Mutations in a minibinder against a Dictyobacter WXG100 family protein

The target was a WXG100 family type VII secretion target from Dictyobacter.

Target sequence: MSSASNTPVTATAAGGSINITDLGGLHYSLNQLLRIQGELQSLIDHDLPMLNNALTASVNGTTVNAYINNYSTWLHAVTSVSSDMQALFNYLNPIVAAVDNTLGY

Starting binder: MKPRRLRDRIIEKIVRLLDKYLEELEALRAAAREAFRGYDDIDPDDYRELLEALEELIAEIKARRRRIDWRS

The predicted pose of the binder on its target:
Amino acid sequence: MSSASNTPVTATAAGGSINITDLGGLHYSLNQLLRIQGELQSLIDHDLPMLNNALTASVNGTTVNAYINNYSTWLHAVTSVSSDMQALFNYLNPIVAAVDNTLGY
Amino acid sequence: MKPRRLRDRIIEKIVRLLDKYLEELEALRAAAREAFRGYDDIDPDDYRELLEALEELIAEIKARRRRIDWRS
């Protein structure tokens, strides 16, 4: 059984025992994840309202009606992905910071 | 703007972002695997938990990508 009860001490890398030999690569990947999540969130904040306005203006089309019937489910799938990306970043960012402090980086 | 054309453009942008995100998650997983390959004294349970979380998220995003890309 993994010992998640070893509450991370303030100097412990996340997960308690990750030995990362290339902190530069880890930081690069983490920064790219953040940038991509930011681009997705901007699309959610700006492009999706524009789509919703277009849908509400064009509700009488047969193809648009089929799309509208599934729009709420689709919207939740997109926003859930962005939320999951943010949760992953929030999980990983303290891990990388703890590793930096432990190694003096 | 025509709603169908706008929808397709937005779906394509989202799918491209998800593909880029998946590439970075795979790179992160590979970097973690390589780091642990060189150290035999590491607690394998903590490493396994990190890799499993990454694998679960990769699979989740792939599944959501298929549902989000319904331009068929």

All structures and effects here were computed, and none was confirmed by experiment.

Mutant 1. With tyrosines in place of the binder's Arg4 and Asp46, predicted binding held steady. Position 4, in the first helix, stayed clear of the target. Tyr46, in the second, reached the target's Ile95, which aspartate had not, to no evident benefit. Neither mutation was kept.

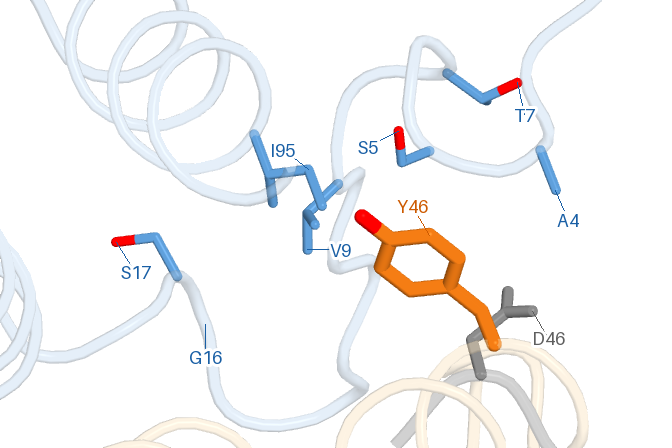
Tyrosine in place of Asp46 near the target's Ile95, with the old side chain gray, the new one orange and target residues blue. The close-ups each come from a single predicted structure, whose polar contacts are dashed; a bond that most other predictions lack is treated as absent in the text.

Mutant 2. Modelled binding after arginine was put in place of Tyr21 was sharply reduced. The tyrosine, midway along the first helix, had rested against the target's Leu33, Ile36 and Met85, whereas the mutant could not be placed reliably. Burying a charge in that hydrophobic patch was probably costly. Tyr21 stayed.

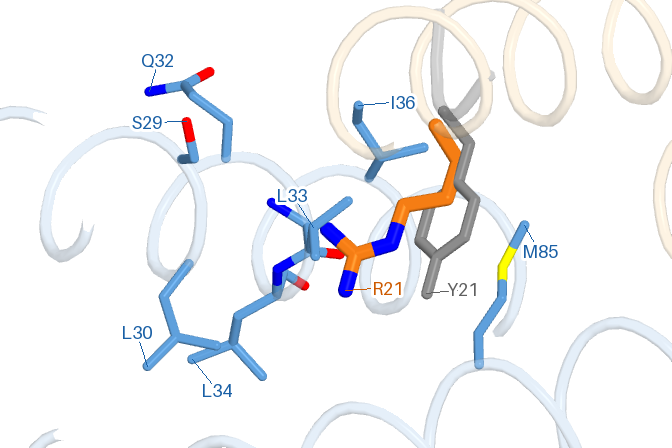
Arginine in place of Tyr21, overlaid on the earlier pose, with the target's Leu33, Ile36 and Met85.

Mutant 3. Carrying methionine in place of Leu28, the design was predicted to bind more strongly, and it became the best design so far. Leucine had touched the target's Leu26 and Ser29; the longer, more flexible methionine also reached Leu30, perhaps fitting this largely nonpolar site better. The binder's Glu24 also gained a hydrogen bond to the target's Ser29, and its Glu60 no longer sat close to the like-charged target Asp84.

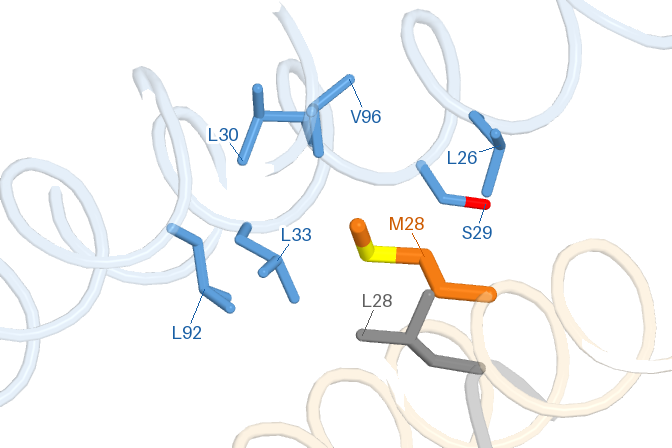
Methionine in place of Leu28, beside the target's Leu26, Ser29 and Leu30.

Mutant 4. For proline in place of Ser72, computed binding was level with the best design so far. Neither side chain at the binder's last position made lasting contact with the target, and a new contact between the binder's Leu54 and the target's Leu92 brought no advantage. Serine was retained.

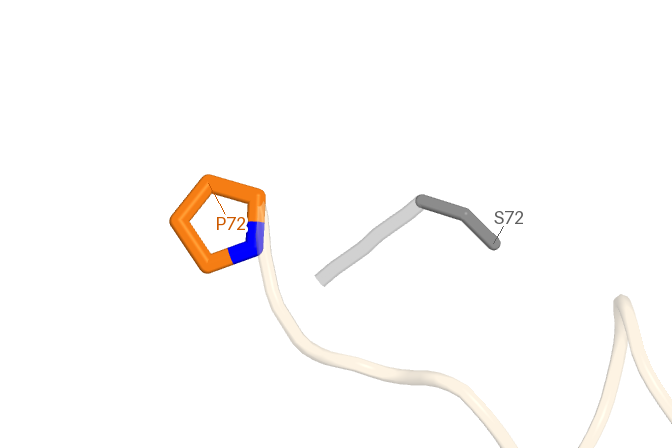
Proline in place of Ser72, with the old binder overlaid on the new pose.

Mutant 5. Valine in place of Ile11 left expected binding essentially unchanged. Both branched side chains lay against the target's Trp74, so the extra carbon of isoleucine seemed dispensable at this point on the first helix. The mutation was not adopted.

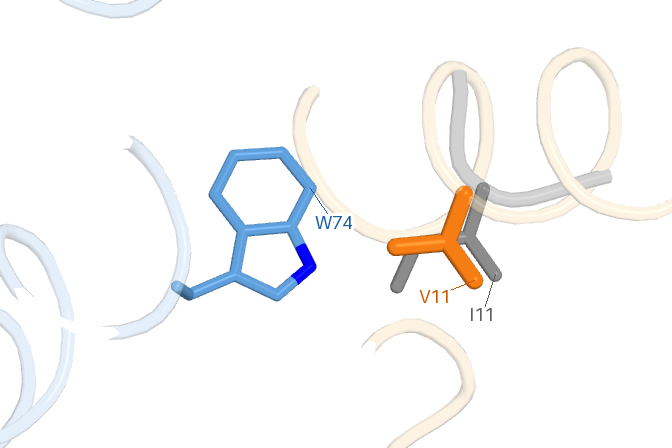
Valine in place of Ile11, next to the target's Trp74.

Mutant 6. With histidine in place of Tyr39 and phenylalanine in place of Leu57, the design was a stronger predicted binder and became the best design so far. In the loop between the binder's helices, His39 kept tyrosine's contact with the target's Leu103 and added a hydrogen bond to the backbone of Ser5. On the second helix, Leu57 had touched the target's Leu88 and Leu92; the broader phenylalanine ring covered Asp84, Met85 and Leu88. This mutant alone could not show which mutation mattered.

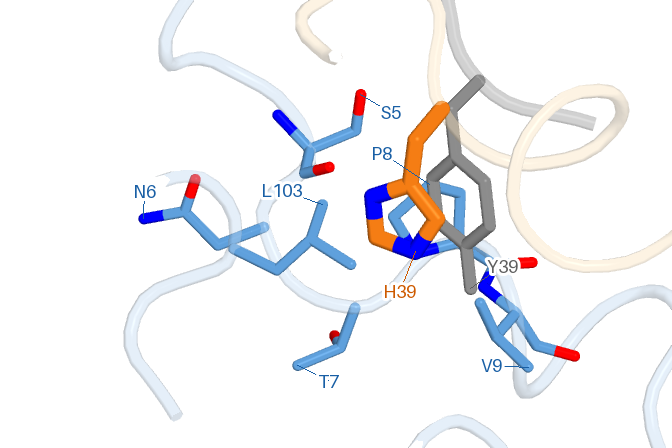
Histidine in place of Tyr39, near the target's Ser5 and Leu103.

Mutant 7. For phenylalanine in place of Tyr21, predicted binding was far lower. The ring still met the target's Leu33, Ile36 and Met85 and even added Leu88, so its own contacts did not explain the drop. Elsewhere, the binder's Phe57 lost the target's Met85 and its Trp70 lost the target's Trp74. The missing hydroxyl may have helped set the pose, although no hydrogen bond from it to the target was seen. Tyrosine was kept.

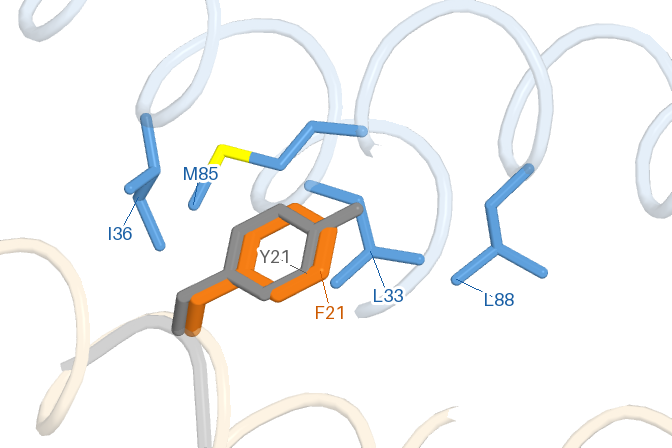
Phenylalanine in place of Tyr21, among the target's Leu33, Ile36, Met85 and Leu88.

Mutant 8. Modelled binding after proline was put in place of Ser72, now alongside His39 and Phe57, was about the same. The end of the chain again stayed off the target, which probably made its stiffness irrelevant. Serine remained.

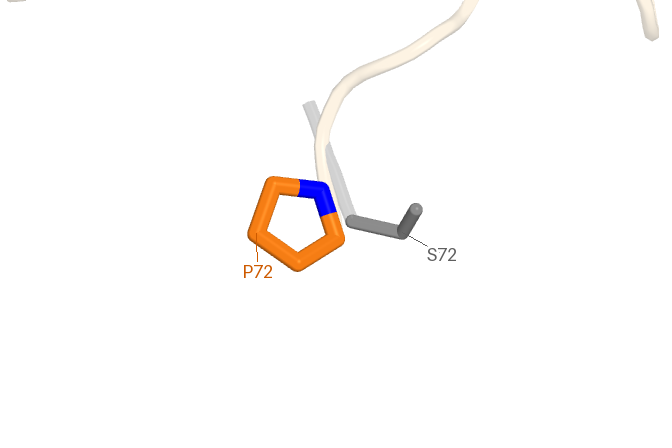
Proline in place of Ser72, with no target residue close enough to draw.

Mutant 9. Carrying leucines in place of both Tyr21 and Met28, the design was predicted to be much weaker. Leu21 kept the target's Ile36 and Met85 but not Leu33, while Leu28 traded the target's Leu92 for Leu33. The binder's Ile14 and Leu17 also lost hydrophobic contacts, suggesting a disturbed fit along the first helix. Given the earlier mutants, removing Tyr21 was the likelier cause, though it was not isolated. Both mutations were dropped.

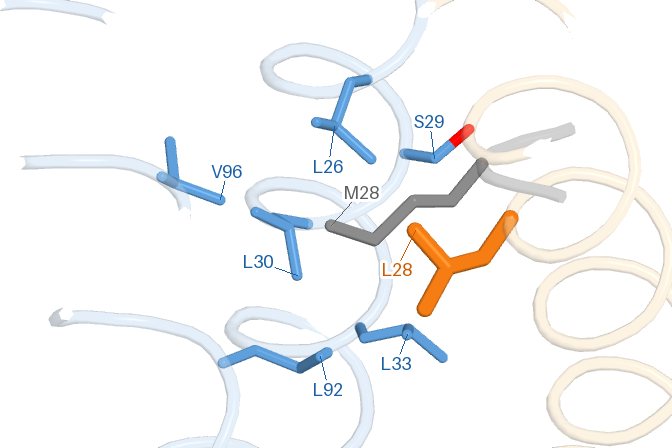
Leucine in place of Met28, with the target's Leu26, Ser29, Leu30, Leu33 and Leu92.

Mutant 10. For valine in place of Ile68, near the end of the second helix, computed binding was steady. The shorter side chain stopped packing against the target's Trp74 but kept Ala77 and Val78. The backbone hydrogen bond to Trp74 survived, which may explain the tolerance. Isoleucine stayed.

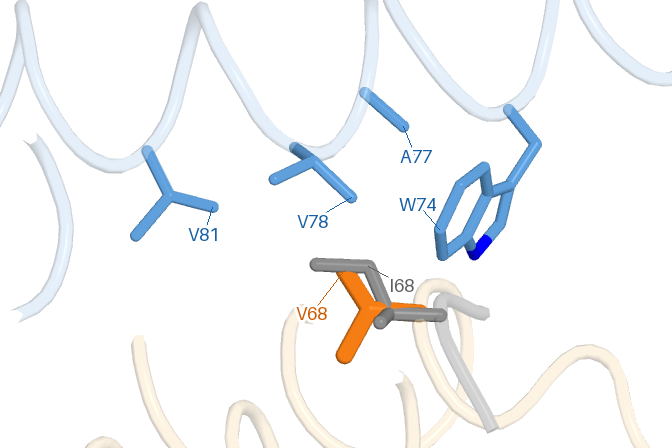
Valine in place of Ile68, beside the target's Trp74, Ala77 and Val78.

Mutant 11. Leucine in place of Met28, together with glycine in place of Ala31, left predicted binding much as it was. Leu28 held the target's Leu26 and Ser29 but gave up Leu30 and Leu92. Position 31 only grazed the target with either residue. Methionine thus seemed less important in this background, unless glycine compensated, and suspicion for mutant 9 fell further on Leu21. Neither mutation was carried forward.

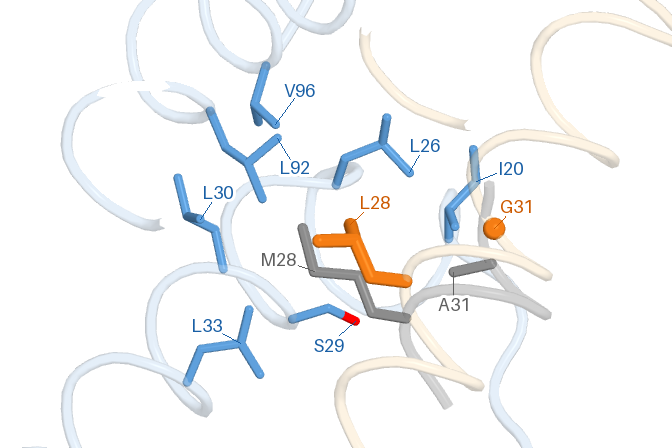
Leucine in place of Met28 and glycine in place of Ala31, near the target's Ile20, Leu26 and Ser29.

Mutant 12. With lysine in place of Arg64, the design was expected to bind no differently. Lysine preserved the salt bridge to the target's Asp84, the packing against Val81 and a hydrogen bond to Ser80, losing the bond to that serine's backbone. Either long, positive side chain appeared to suit this spot on the second helix, and arginine was retained.

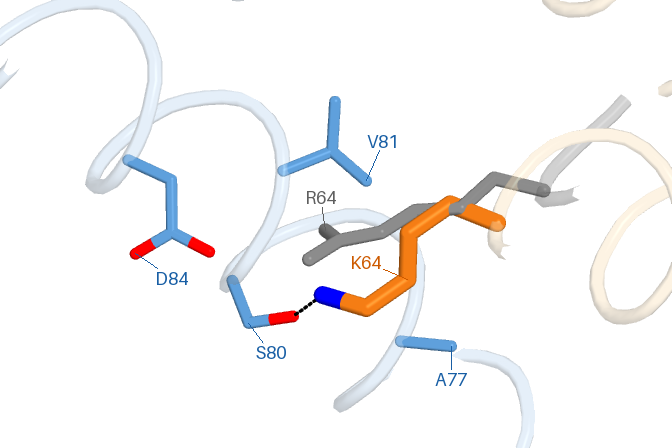
Lysine in place of Arg64, facing the target's Ser80, Val81 and Asp84.

Mutant 13. For leucine in place of Ile11, modelled binding was comparable to the best design so far. Like isoleucine and valine, leucine leaned on the target's Trp74, suggesting that the indole ring accepted aliphatic partners regardless of their branching. Ile11 was left in place.

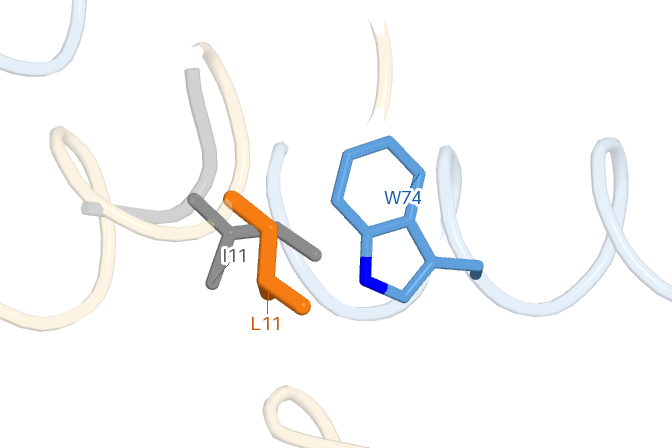
Leucine in place of Ile11, against the target's Trp74.

Mutant 14. Predicted binding after proline was put in place of Ile42 showed no real change. This loop residue lost its hold on the target's Val99 and Leu103, but the binder's Phe36 moved against the target's Thr102 and Leu103, possibly making up the difference. Proline was not kept.

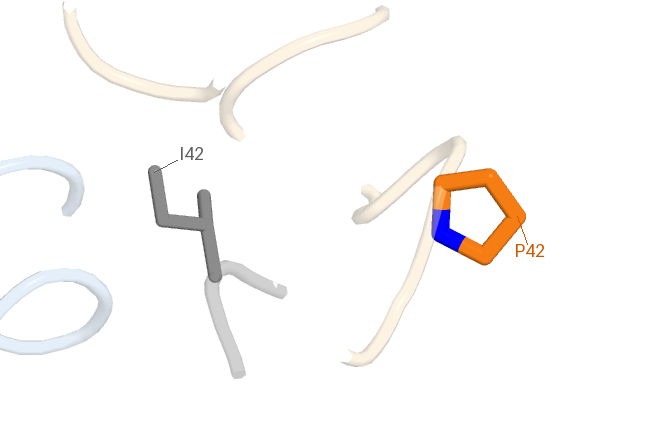
Proline in place of Ile42, with the old binder overlaid on the new pose.

Mutant 15. Carrying tyrosines in place of Leu6 and Arg64, the design was predicted to bind about as well as before. Tyr6 added the target's Met50 to the existing Leu51 contact. Tyr64 replaced the salt bridge to the target's Asp84 with a hydrogen bond and lay across Ala77, Ser80 and Val81. A positive charge therefore seemed optional there, though the two mutations could have offset each other. Neither was adopted.

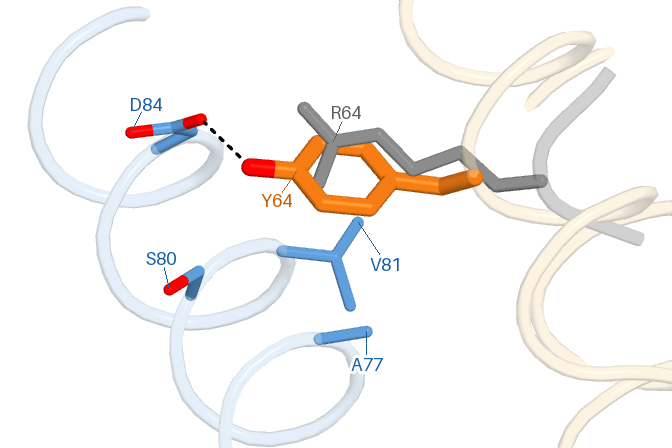
Tyrosine in place of Arg64, with the target's Ala77, Ser80, Val81 and Asp84.

Mutant 16. For alanine in place of Arg67, computed binding stayed level. The arginine had only brushed the target's Trp74 and alanine made no lasting contact, so there was probably little to lose. Arginine remained.

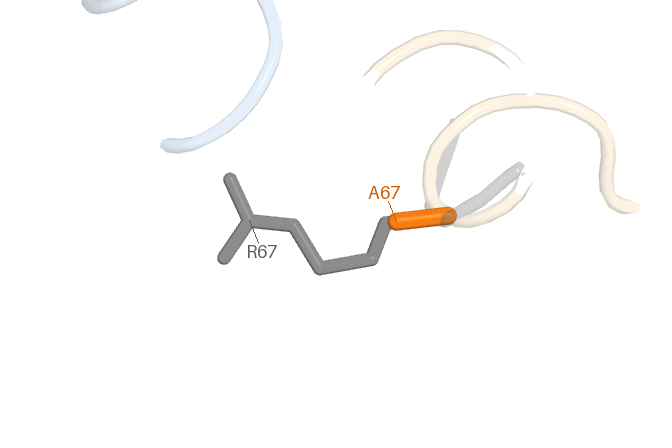
Alanine in place of Arg67, with no target residue close enough to draw.

Mutant 17. Tyrosine in place of Asp46, this time alone, left expected binding unchanged. The ring settled against the target's Ile95, Ala98 and Val99, which aspartate had scarcely reached. That looked like a better chemical match, and the contacts did not explain the lack of gain. Aspartate stayed.

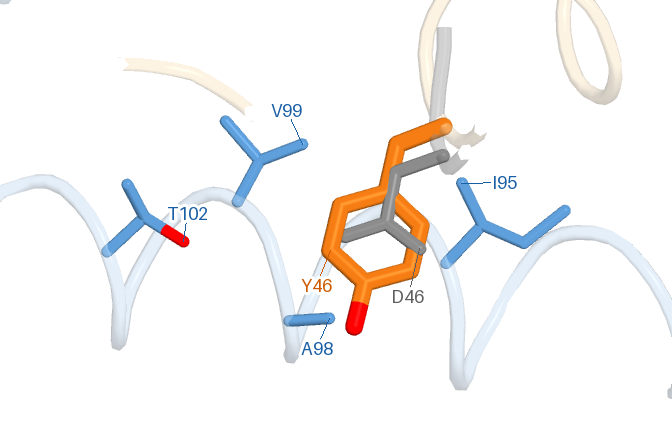
Tyrosine in place of Asp46, beside the target's Ile95, Ala98 and Val99.

Mutant 18. With tyrosine back in place of His39, the design was predicted to match the best design so far. The hydrogen bond to the backbone of the target's Ser5 disappeared, while the Leu103 contact persisted. Since Phe57 was still present, this pointed to phenylalanine as the main source of the gain in mutant 6. Histidine was retained.

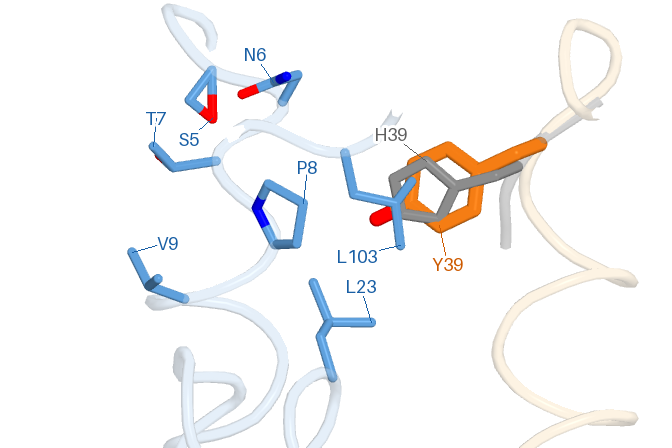
Tyrosine in place of His39, near the target's Ser5 and Leu103.

Mutant 19. For serine in place of Ala31, modelled binding was steady. Alanine had just skimmed the target's Leu26, whereas serine sat against Gly25 and Leu26. Its hydroxyl found no bonding partner on the target, so the closer approach probably added little. The mutation was not kept.

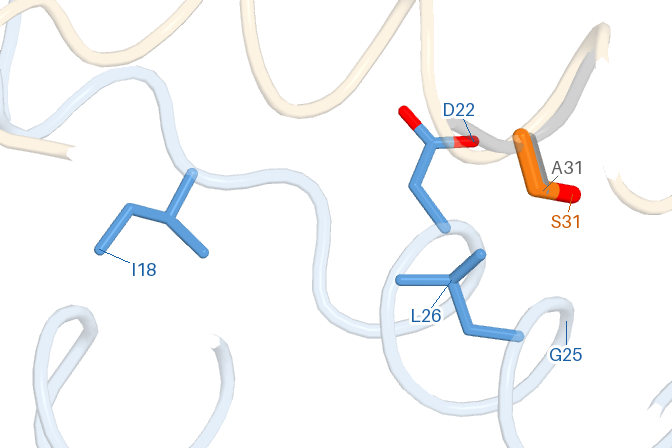
Serine in place of Ala31, next to the target's Gly25 and Leu26.

The best design overall was mutant 6, carrying Met28, His39 and Phe57. It had a confidently modelled interface and was predicted to bind far better than the starting binder.

Final binder: MKPRRLRDRIIEKIVRLLDKYLEELEAMRAAAREAFRGHDDIDPDDYRELLEALEEFIAEIKARRRRIDWRS

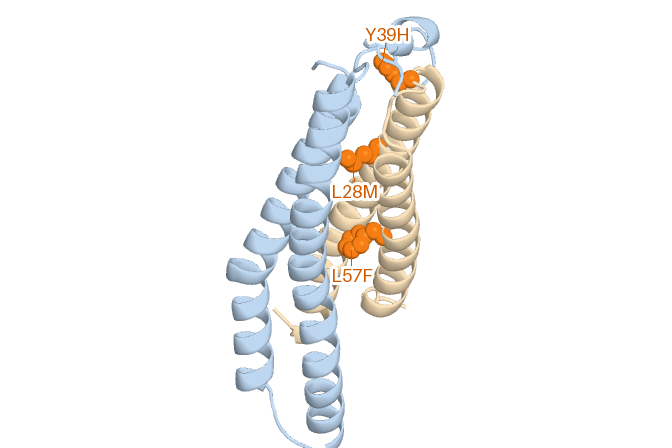
The final complex, with the target pale blue, the binder pale orange and the side chains that differ from the start as orange spheres.

The predictions favored a binder that covered the target's hydrophobic helical face with both of its helices. On the first, Leu6, Ile10, Ile14, Leu17 and Leu25 formed a nonpolar stripe over the target's Leu51, Leu48, Leu43, Leu40, Ile36 and Leu33, flanked by salt bridges from Lys13 and Lys20 to the target's Asp47 and Glu39. Of these binder residues, only Leu6 was varied, so their roles rested on the modelled structure.

Among the binder positions tested, the predictions most strongly favored tyrosine at 21, against the target's Leu33, Ile36 and Met85. They also favored phenylalanine at 57, over the target's Met85 and Leu88, and, less firmly, methionine at 28, reaching the target's Leu30. Aliphatic side chains sufficed at binder positions 11 and 68, near the target's Trp74, and position 64 accepted long side chains able to bond with the target's Asp84. Extra contacts at binder positions 31 and 46 brought no predicted gain, and 39, 42, 67 and 72 tolerated the mutations tried. The change to avoid was replacing Tyr21: every mutant that did so, even with phenylalanine, was predicted to bind far more weakly.